# Designing a nanobody against a Streptomyces ANTAR domain-containing protein

The target is an ANTAR domain-containing protein from Streptomyces.

Target sequence: MPIDAAAHFPIERQYVAIERDDLLKKIAGLEKEVGQLRQALVSHAVIDQAIGMVITHGRLLPDQGWDVLRTVSQNTNTKVRLIAEQIVQWPYSGRLPQDIQQALEAALARA

Starting nanobody, numbered sequentially rather than by an antibody scheme: EVQLVESGGGVVQPGGSLRLSCAASGFSLSFYAMHWVRQAPGKGPEWVSSINPFGDITLYADSVKGRFTISRDNSKNTLYLQMNSLRPEDTALYYCARTGTDSDVDWPSLESIDYSSQGTLVTVSS

Predicted structure:
């Protein structure tokens, strides 16, 4: 055996190992934060897209679109992001879930 | 009550044109993908064309591409099919149909349809 790595680790190597462990923890934390920020950007983009579709479909003023999505969310007990995902896919799927469609239709009638 | 009522069928010579209309009542057309379906005598239903709720995506069966145009006017709650360069094999009962919200199947599948009209006969013959 050229060396017993555990038995021949000097104090400097122990400090390097501790610093490497601290760096790995920081990298994992940063990766988690980057992942959370990327998800927030995706969620914001899809909500903005749904707002644009709602105001165009309902012939609303731009600031009314968020209120419509919030109302649909409240009345279906469903997160706004999930509703927005359904609306963005609506042109391609050709349908909305029945509860979302009914809530959207009612919210547009009030607006 | 949900109703779909079509019109515009009739007898036409080969190479002629017809425009079908489908008026919806009891629901807002603007929320639904819509379809034209035809059924020739002695055959099963054949999908012809579909249009999404917004009117910006249209789909056609290969047999009608370039000859038929689907359109909608949501303000009039009406679906249209412009049929040009008609052939004898286009002879069929034509009906319009709505995609249901309860189906697991997305458009343009016939299995996604929840309501359809009774149909209007188109006859292409000399």
């Amino acid at each position: 055996m050229p060396i017993d790595a555990a038995a021949h680790f000097p104090i400097e190597r122990q400090y390097v190992a501790i610093e490497r462990d601290d760096l790995l923890k920081k990298i994992a934390g940063l990766e988690k934060e980057v992942g959370q920020l990327r998800q927030a950007l995706v969620s914001h983009a899809v909500i903005d897209q749904a707002i644009g579709m709602v105001i165009t479909h309902g012939r609303l003023l731009p600031d009314q679109g968020w209120d419509v999505l919030r109302t649909v969310s409240q009345n279906t007990n469903t997160k706004v992001r999930l509703i927005a995902e359904q609306i963005v896919q609506w042109p391609y799927s050709g349908r909305l879930p029945q509860d979302i469609q009914q809530a959207l239709e009612a919210a547009l009638a009030r607006a | 009550e949900v109703q779909l009522v079509e019109s515009g069928g009739g007898v036409v010579q080969p190479g002629g044109s017809l425009r079908l209309s489908c008026a919806a009542s009891g629901f807002s057309l603007s929320f639904y993908a819509m379809h034209w379906v035809r059924q020739a005598p002695g055959k099963g239903p054949e999908w012809v064309s579909s249009i999404n709720p917004f009117g910006d995506i249209t789909l056609y069966a290969d047999s009608v591409k370039g000859r038929f145009t689907i359109s909608r006017d949501n303000s009039k709650n009406t679906l249209y099919l412009q049929m040009n360069s008609l052939r004898p094999e286009d002879t069929a009962l034509y009906y319009c149909a709505r995609t249901g919200t309860d189906s697991d199947v997305d458009w343009p599948s016939l299995e996604s349809i929840d309501y359809s009209s009774q149909g209007t006969l188109v006859t292409v013959s000399s």

All structures and binding effects described here are computed predictions, and none has been measured.

## 1. Mutant I57->Y + V105->D

Swapping I57->Y + V105->D in the binder is expected to reduce affinity. One aliphatic side chain becomes aromatic and another becomes acidic. Neither the mutant nor the starting nanobody can be placed reliably on the target, so contacts cannot explain the difference. The starting sequence serves as the current lead.

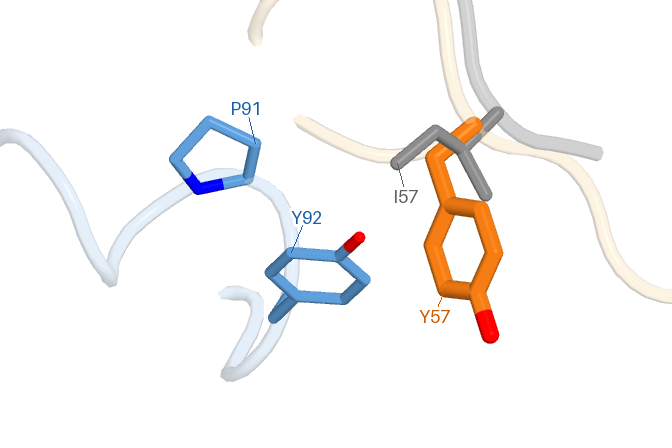
Binder swap I57->Y near target P91 and Y92, with the old side chain in gray, the new one in orange and target residues in blue. The close-ups each come from a single predicted structure, whose polar contacts are dashed; a bond that most other predictions lack is treated as absent in the text.

## 2. Mutant F31->I + Y32->N + G100->Y

F31->I + Y32->N + G100->Y gives a poorer predicted binder than the current lead. The swaps strip two aromatic rings from the first binding loop, CDR1, and put one in place of a flexible glycine in the third, CDR3. The binding mode remains uncertain, and none of the swaps is kept.

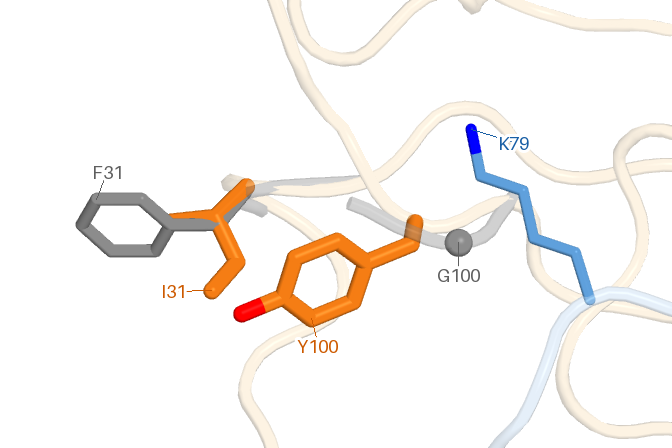
F31->I and G100->Y with target K79, the old binder overlaid on the new pose.

## 3. Mutant F31->H

On its own, F31->H is expected to reduce affinity. Histidine keeps a flat ring but is smaller and more polar than phenylalanine. This suggests that binder position 31 prefers a large hydrophobic group, although there is no dependable model of the complex to support the idea. F31 stays.

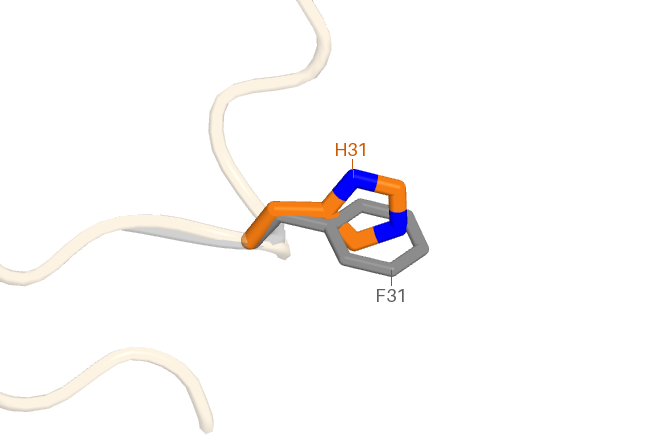
F31->H, with the old binder overlaid on the new pose and no target residue near enough to draw.

## 4. Mutant S103->V + V105->P

The S103->V + V105->P mutant is a poorer predicted binder and is dropped. Both swaps restrict the shapes open to CDR3, valine through its branching and proline through its ring. With the nanobody's placement unresolved before and after, the loss cannot be tied to a contact.

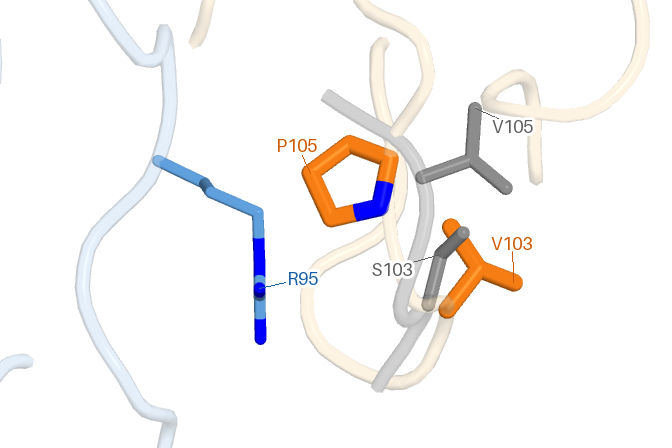
S103->V and V105->P shown with target R95.

## 5. Mutant A33->L + D106->F + W107->Y

Predicted affinity falls with A33->L + D106->F + W107->Y. The binder gains bulk at position 33, exchanges a negative charge for a hydrophobic ring at 106, and takes a smaller aromatic at 107. Again there are no trustworthy contacts to compare, and the starting sequence remains the current lead.

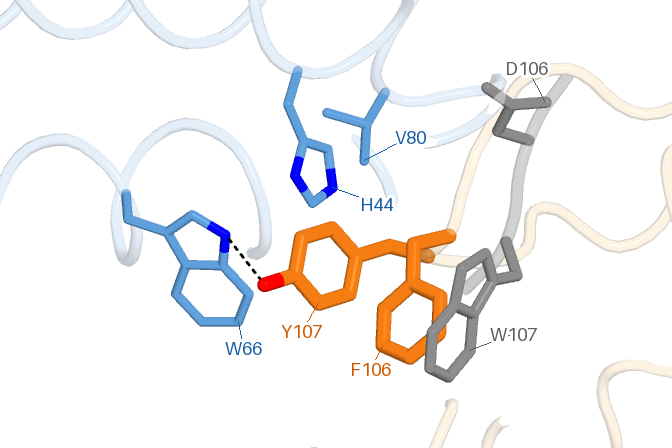
W107->Y and D106->F with target H44, W66 and V80, the old binder overlaid on the new pose.

## 6. Mutant D102->K + S109->T

D102->K + S109->T is expected to enhance affinity, and the modelled nanobody now settles into a defined position. Binder K102 lies against target Q98, while T109 makes no consistent contact with the target.

Lysine reverses the charge at 102 and offers a longer hydrocarbon stem, which may suit packing along a glutamine. T109 could also help indirectly by shaping the loop, so the credit belongs to the pair. Both swaps enter the current lead.

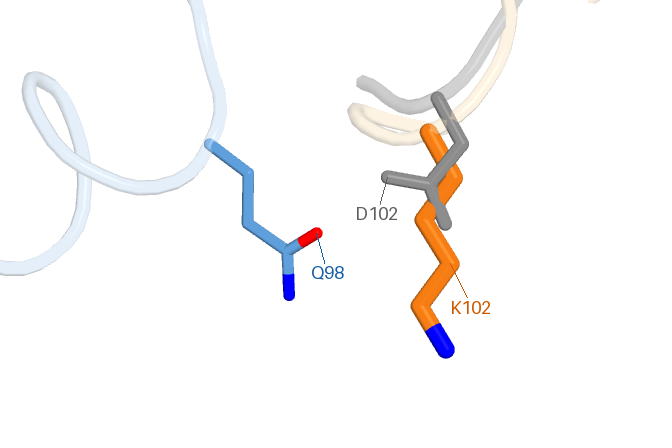
D102->K beside target Q98.

## 7. Mutant I57->N + D104->K + D106->L

I57->N + D104->K + D106->L makes a far poorer predicted binder. In the current lead, I57 rests against target Y92, and D104 has a backbone hydrogen bond to target R95. Binder D106 packs against target S93 and forms a salt bridge with that same arginine.

The mutant has no reliable placement and is discarded. Removing two acids and adding a lysine near an arginine may be electrostatically unfavorable, and asparagine probably covers a tyrosine ring less well than isoleucine. These effects cannot be separated here.

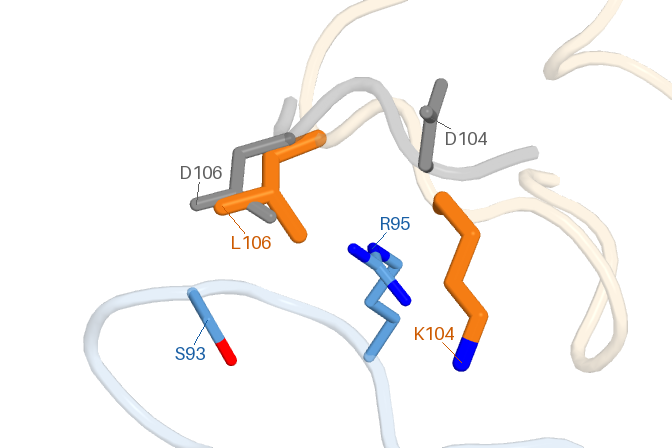
D106->L and D104->K with target S93 and R95, the mutant overlaid on the earlier pose.

## 8. Mutant S30->T + I57->R + D104->E

A large drop in affinity is predicted for S30->T + I57->R + D104->E. Beforehand, binder S30 only grazes target H57 and W90, I57 meets target Y92, and D104 makes its backbone hydrogen bond to target R95. Afterwards the binding mode is unclear.

Replacing a compact hydrophobic group with a long, charged arginine is the most drastic change, but the two conservative swaps may contribute as well. The current lead is unchanged.

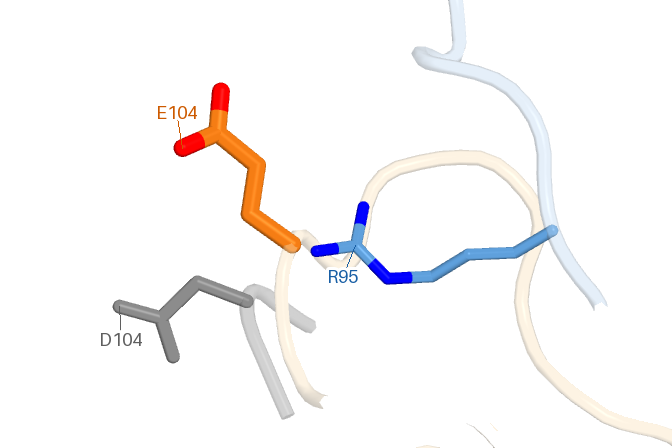
D104->E with target R95, the mutant overlaid on the earlier pose.

## 9. Mutant G100->Y

The single swap G100->Y is expected to reduce affinity sharply. Binder G100 makes only glancing contact with target R95, yet with tyrosine there the complex is no longer well defined. There may be no room for a ring, or CDR3 may need backbone angles that glycine adopts easily. Either way, a light contact does not mark a position as free to change. G100 is retained.

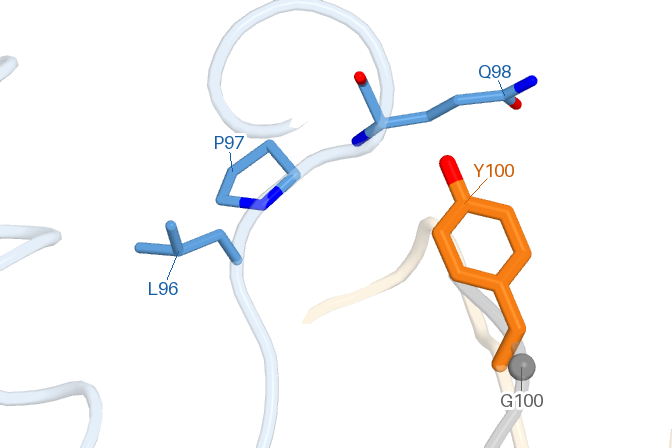
G100->Y with target L96, P97 and Q98, the mutant overlaid on the earlier pose.

## 10. Mutant A33->D + W107->E

With A33->D + W107->E, the nanobody is a much poorer predicted binder. In the current lead, A33 sits against target G94. Binder W107 covers target S93 and G94 and hydrogen bonds to the backbone of target Y92 and S93.

The mutant cannot be positioned with confidence and is set aside. A plausible reason is that it loses the broad indole ring and brings two carboxylates toward a stretch of backbone where their charge would be poorly compensated.

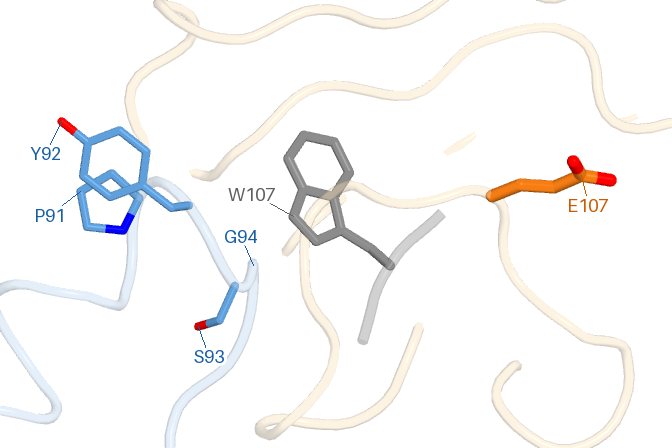
W107->E with target P91, Y92, S93 and G94, the mutant overlaid on the earlier pose.

## 11. Mutant A33->I

A33->I alone lowers predicted affinity. The methyl group of binder A33 fits against target G94, whereas the isoleucine version has no convincing binding mode. Both side chains are nonpolar, so size and shape are the likely issue: a glycine lets the binder approach closely, and a branched group may hold the surfaces apart. Alanine stays.

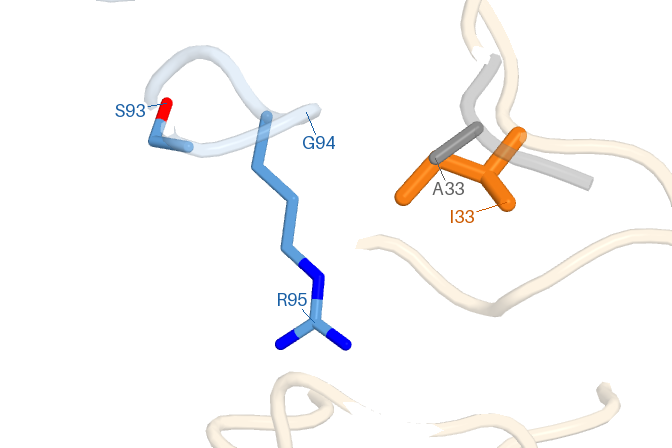
A33->I near target S93, G94 and R95.

## 12. Mutant N52->V + D106->S

N52->V + D106->S is expected to reduce affinity greatly. Binder N52 hydrogen bonds to the backbone of target P91, which a valine side chain cannot do. Serine at 106 lacks the charge for the salt bridge to target R95. The mutant's placement is uncertain, and the pair does not reveal which swap matters more. Neither is carried forward.

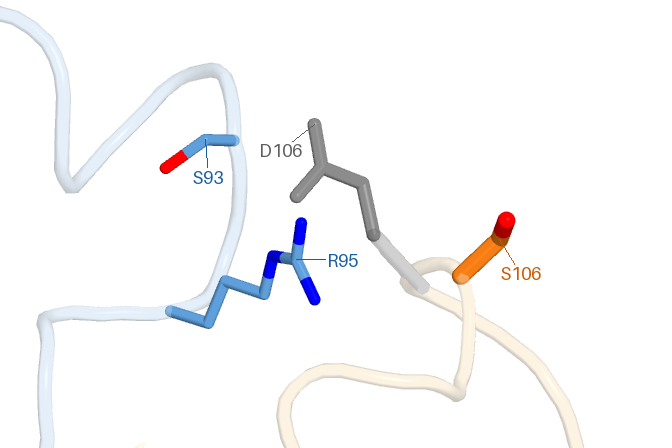
D106->S near target S93 and R95.

## 13. Mutant N52->F + V105->K

The N52->F + V105->K mutant is a far poorer predicted binder, with no dependable pose. Phenylalanine cannot replace the hydrogen bond from binder N52 to the backbone of target P91, and it needs more room. Binder V105 only brushes target R95, but a lysine there could repel the arginine. Either swap might account for the loss, and the current lead stands.

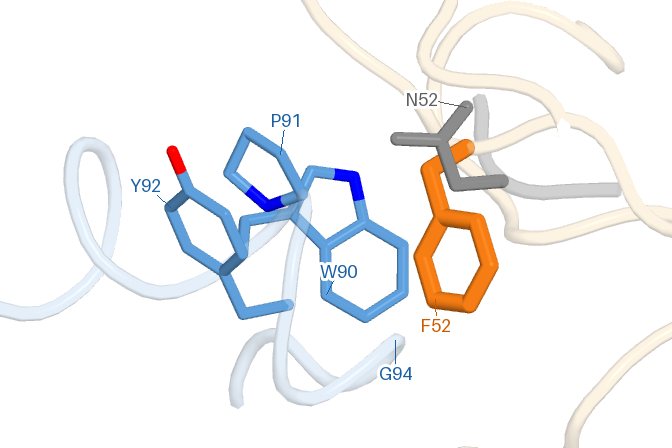
N52->F near target W90, P91, Y92 and G94.

## 14. Mutant T101->S + S112->D

Reduced affinity is expected from T101->S + S112->D. Binder T101 leans on target Q98, while S112 has no persistent target contact. Losing the threonine methyl may loosen that packing, or the new charge at 112 may disturb CDR3. The mutant's structure is too uncertain to decide between them, and both swaps are dropped.

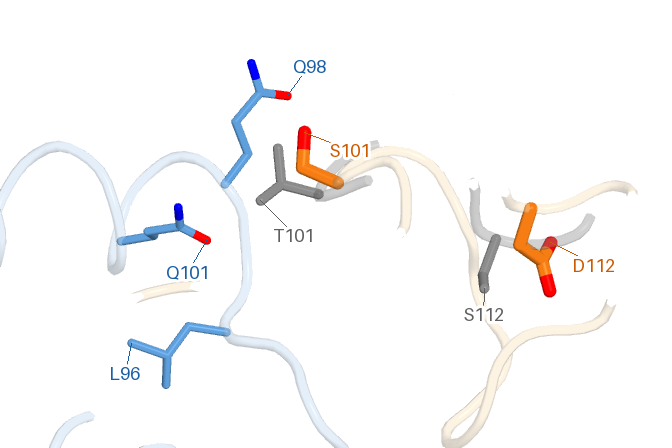
T101->S and S112->D with target L96, Q98 and Q101.

## 15. Mutant F31->S + N52->W

F31->S + N52->W yields a much poorer predicted binder. In the current lead, F31 nestles among target H57, W90, Q101, L104, E105 and L108, where rings and leucines offer good partners for phenylalanine. Serine would probably leave much of that site unfilled.

Tryptophan at 52 also replaces the small amide that bonds to the backbone of target P91, so the loss cannot be assigned to either swap alone. The mutant lacks a clear binding mode and is not kept.

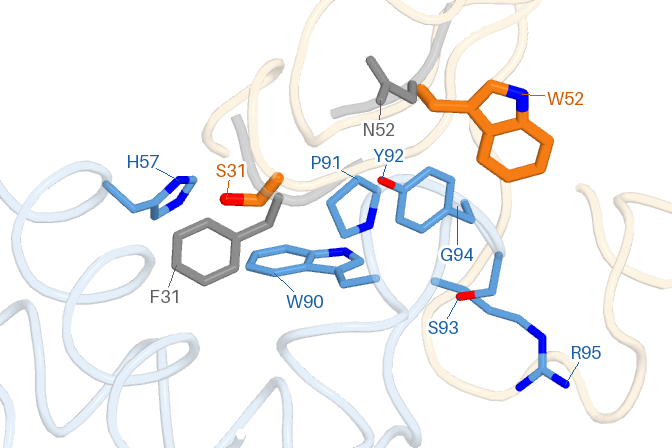
F31->S and N52->W with target H57 and W90 through R95, the mutant overlaid on the earlier pose.

## 16. Mutant D106->P

D106->P produces a better predicted binder. The aspartate's salt bridge to target R95 and its packing against target S93 both disappear, and proline only skims the arginine. Elsewhere, binder G100 gains a backbone hydrogen bond to target R95, while K102 loses its packing against target Q98.

Proline may stiffen CDR3 in a shape that presents its backbone more favorably. The salt bridge appears dispensable, which cautions against blaming its loss for mutants 7 and 12. P106 joins the current lead.

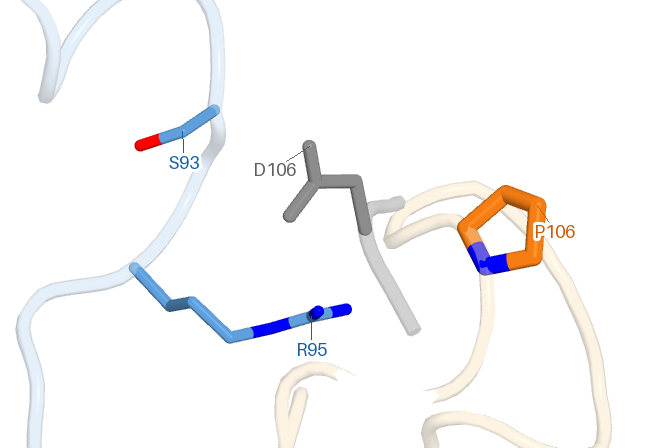
D106->P near target S93 and R95.

## 17. Mutant L29->F + D56->T + S112->A

Together, L29->F + D56->T + S112->A are expected to enhance affinity. Their own contacts do not explain why. Both before and after, binder position 29 has no stable target contact, 56 lightly touches target P91, and 112 grazes target R95.

The new contact is at binder S28, which now packs against target E105. Neighboring F29 may reposition CDR1, but no mutant isolates that swap. All three pass into the current lead.

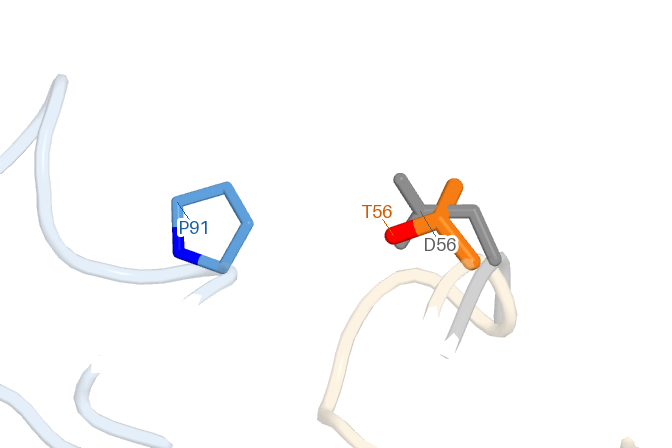
D56->T beside target P91.

## 18. Mutant N52->Q + T56->I

Predicted affinity drops steeply with N52->Q + T56->I, and the pose becomes unreliable. Glutamine keeps the amide of binder N52, but its extra methylene may misalign the hydrogen bond to the backbone of target P91. Binder T56 has only slight contact with that proline, though a larger, nonpolar isoleucine could also be responsible. Neither swap is adopted.

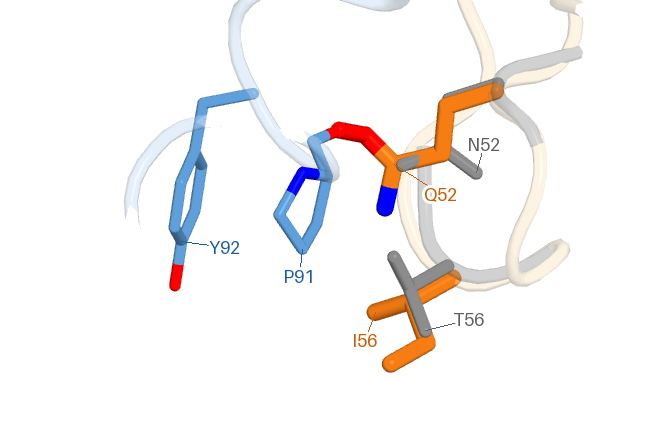
N52->Q and T56->I near target P91 and Y92.

## The final design and what the target wants

The best design is mutant 17, which differs from the start by L29->F + D56->T + D102->K + D106->P + S109->T + S112->A. It is a far better predicted binder than the starting nanobody, and its interface is modelled with moderate confidence.

Final sequence: EVQLVESGGGVVQPGGSLRLSCAASGFSFSFYAMHWVRQAPGKGPEWVSSINPFGTITLYADSVKGRFTISRDNSKNTLYLQMNSLRPEDTALYYCARTGTKSDVPWPTLEAIDYSSQGTLVTVSS

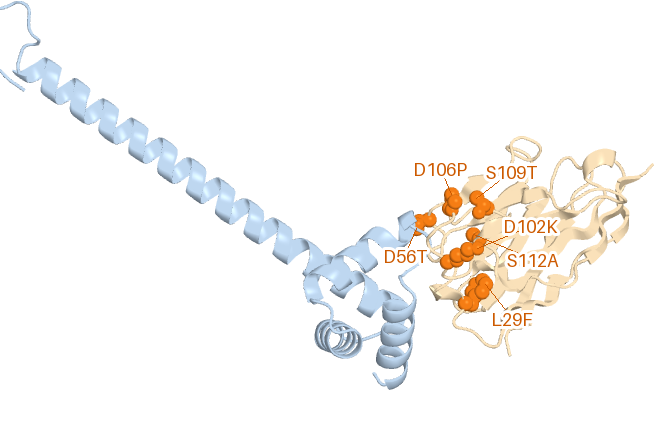
The whole final complex, with the target in pale blue, the binder in pale orange and side chains that differ from the start as orange spheres.

The predictions favor a binder that sets aromatic rings against the target's helices. Binder F31 occupies the site formed by target H57, W90, Q101, L104, E105 and L108, and binder F54 covers target M53, W90 and P91. Nonpolar P53 and I57 extend this surface, the former onto target W90 and G94 and the latter onto target Y92. Polar groups complete it: binder S30 and Y32 hydrogen bond to target H57 and Q101 respectively, while binder S28 and T101 rest against target E105 and Q98.

From target P91 to R95, the models favor a close fit and hydrogen bonds involving backbone. That means a short amide at binder 52, a broad tryptophan at 107, and very small residues at 33 and 100. Binder K102 and V105 make backbone hydrogen bonds to target R95 in the final model, and proline at 106 is preferred to a salt-bridging aspartate.

The clearest things to avoid, each predicted from a single swap, are added bulk at binder 33 or 100 and histidine at 31. Replacing N52, I57 or W107 also consistently accompanies poorer predicted binding, although those swaps always come with others.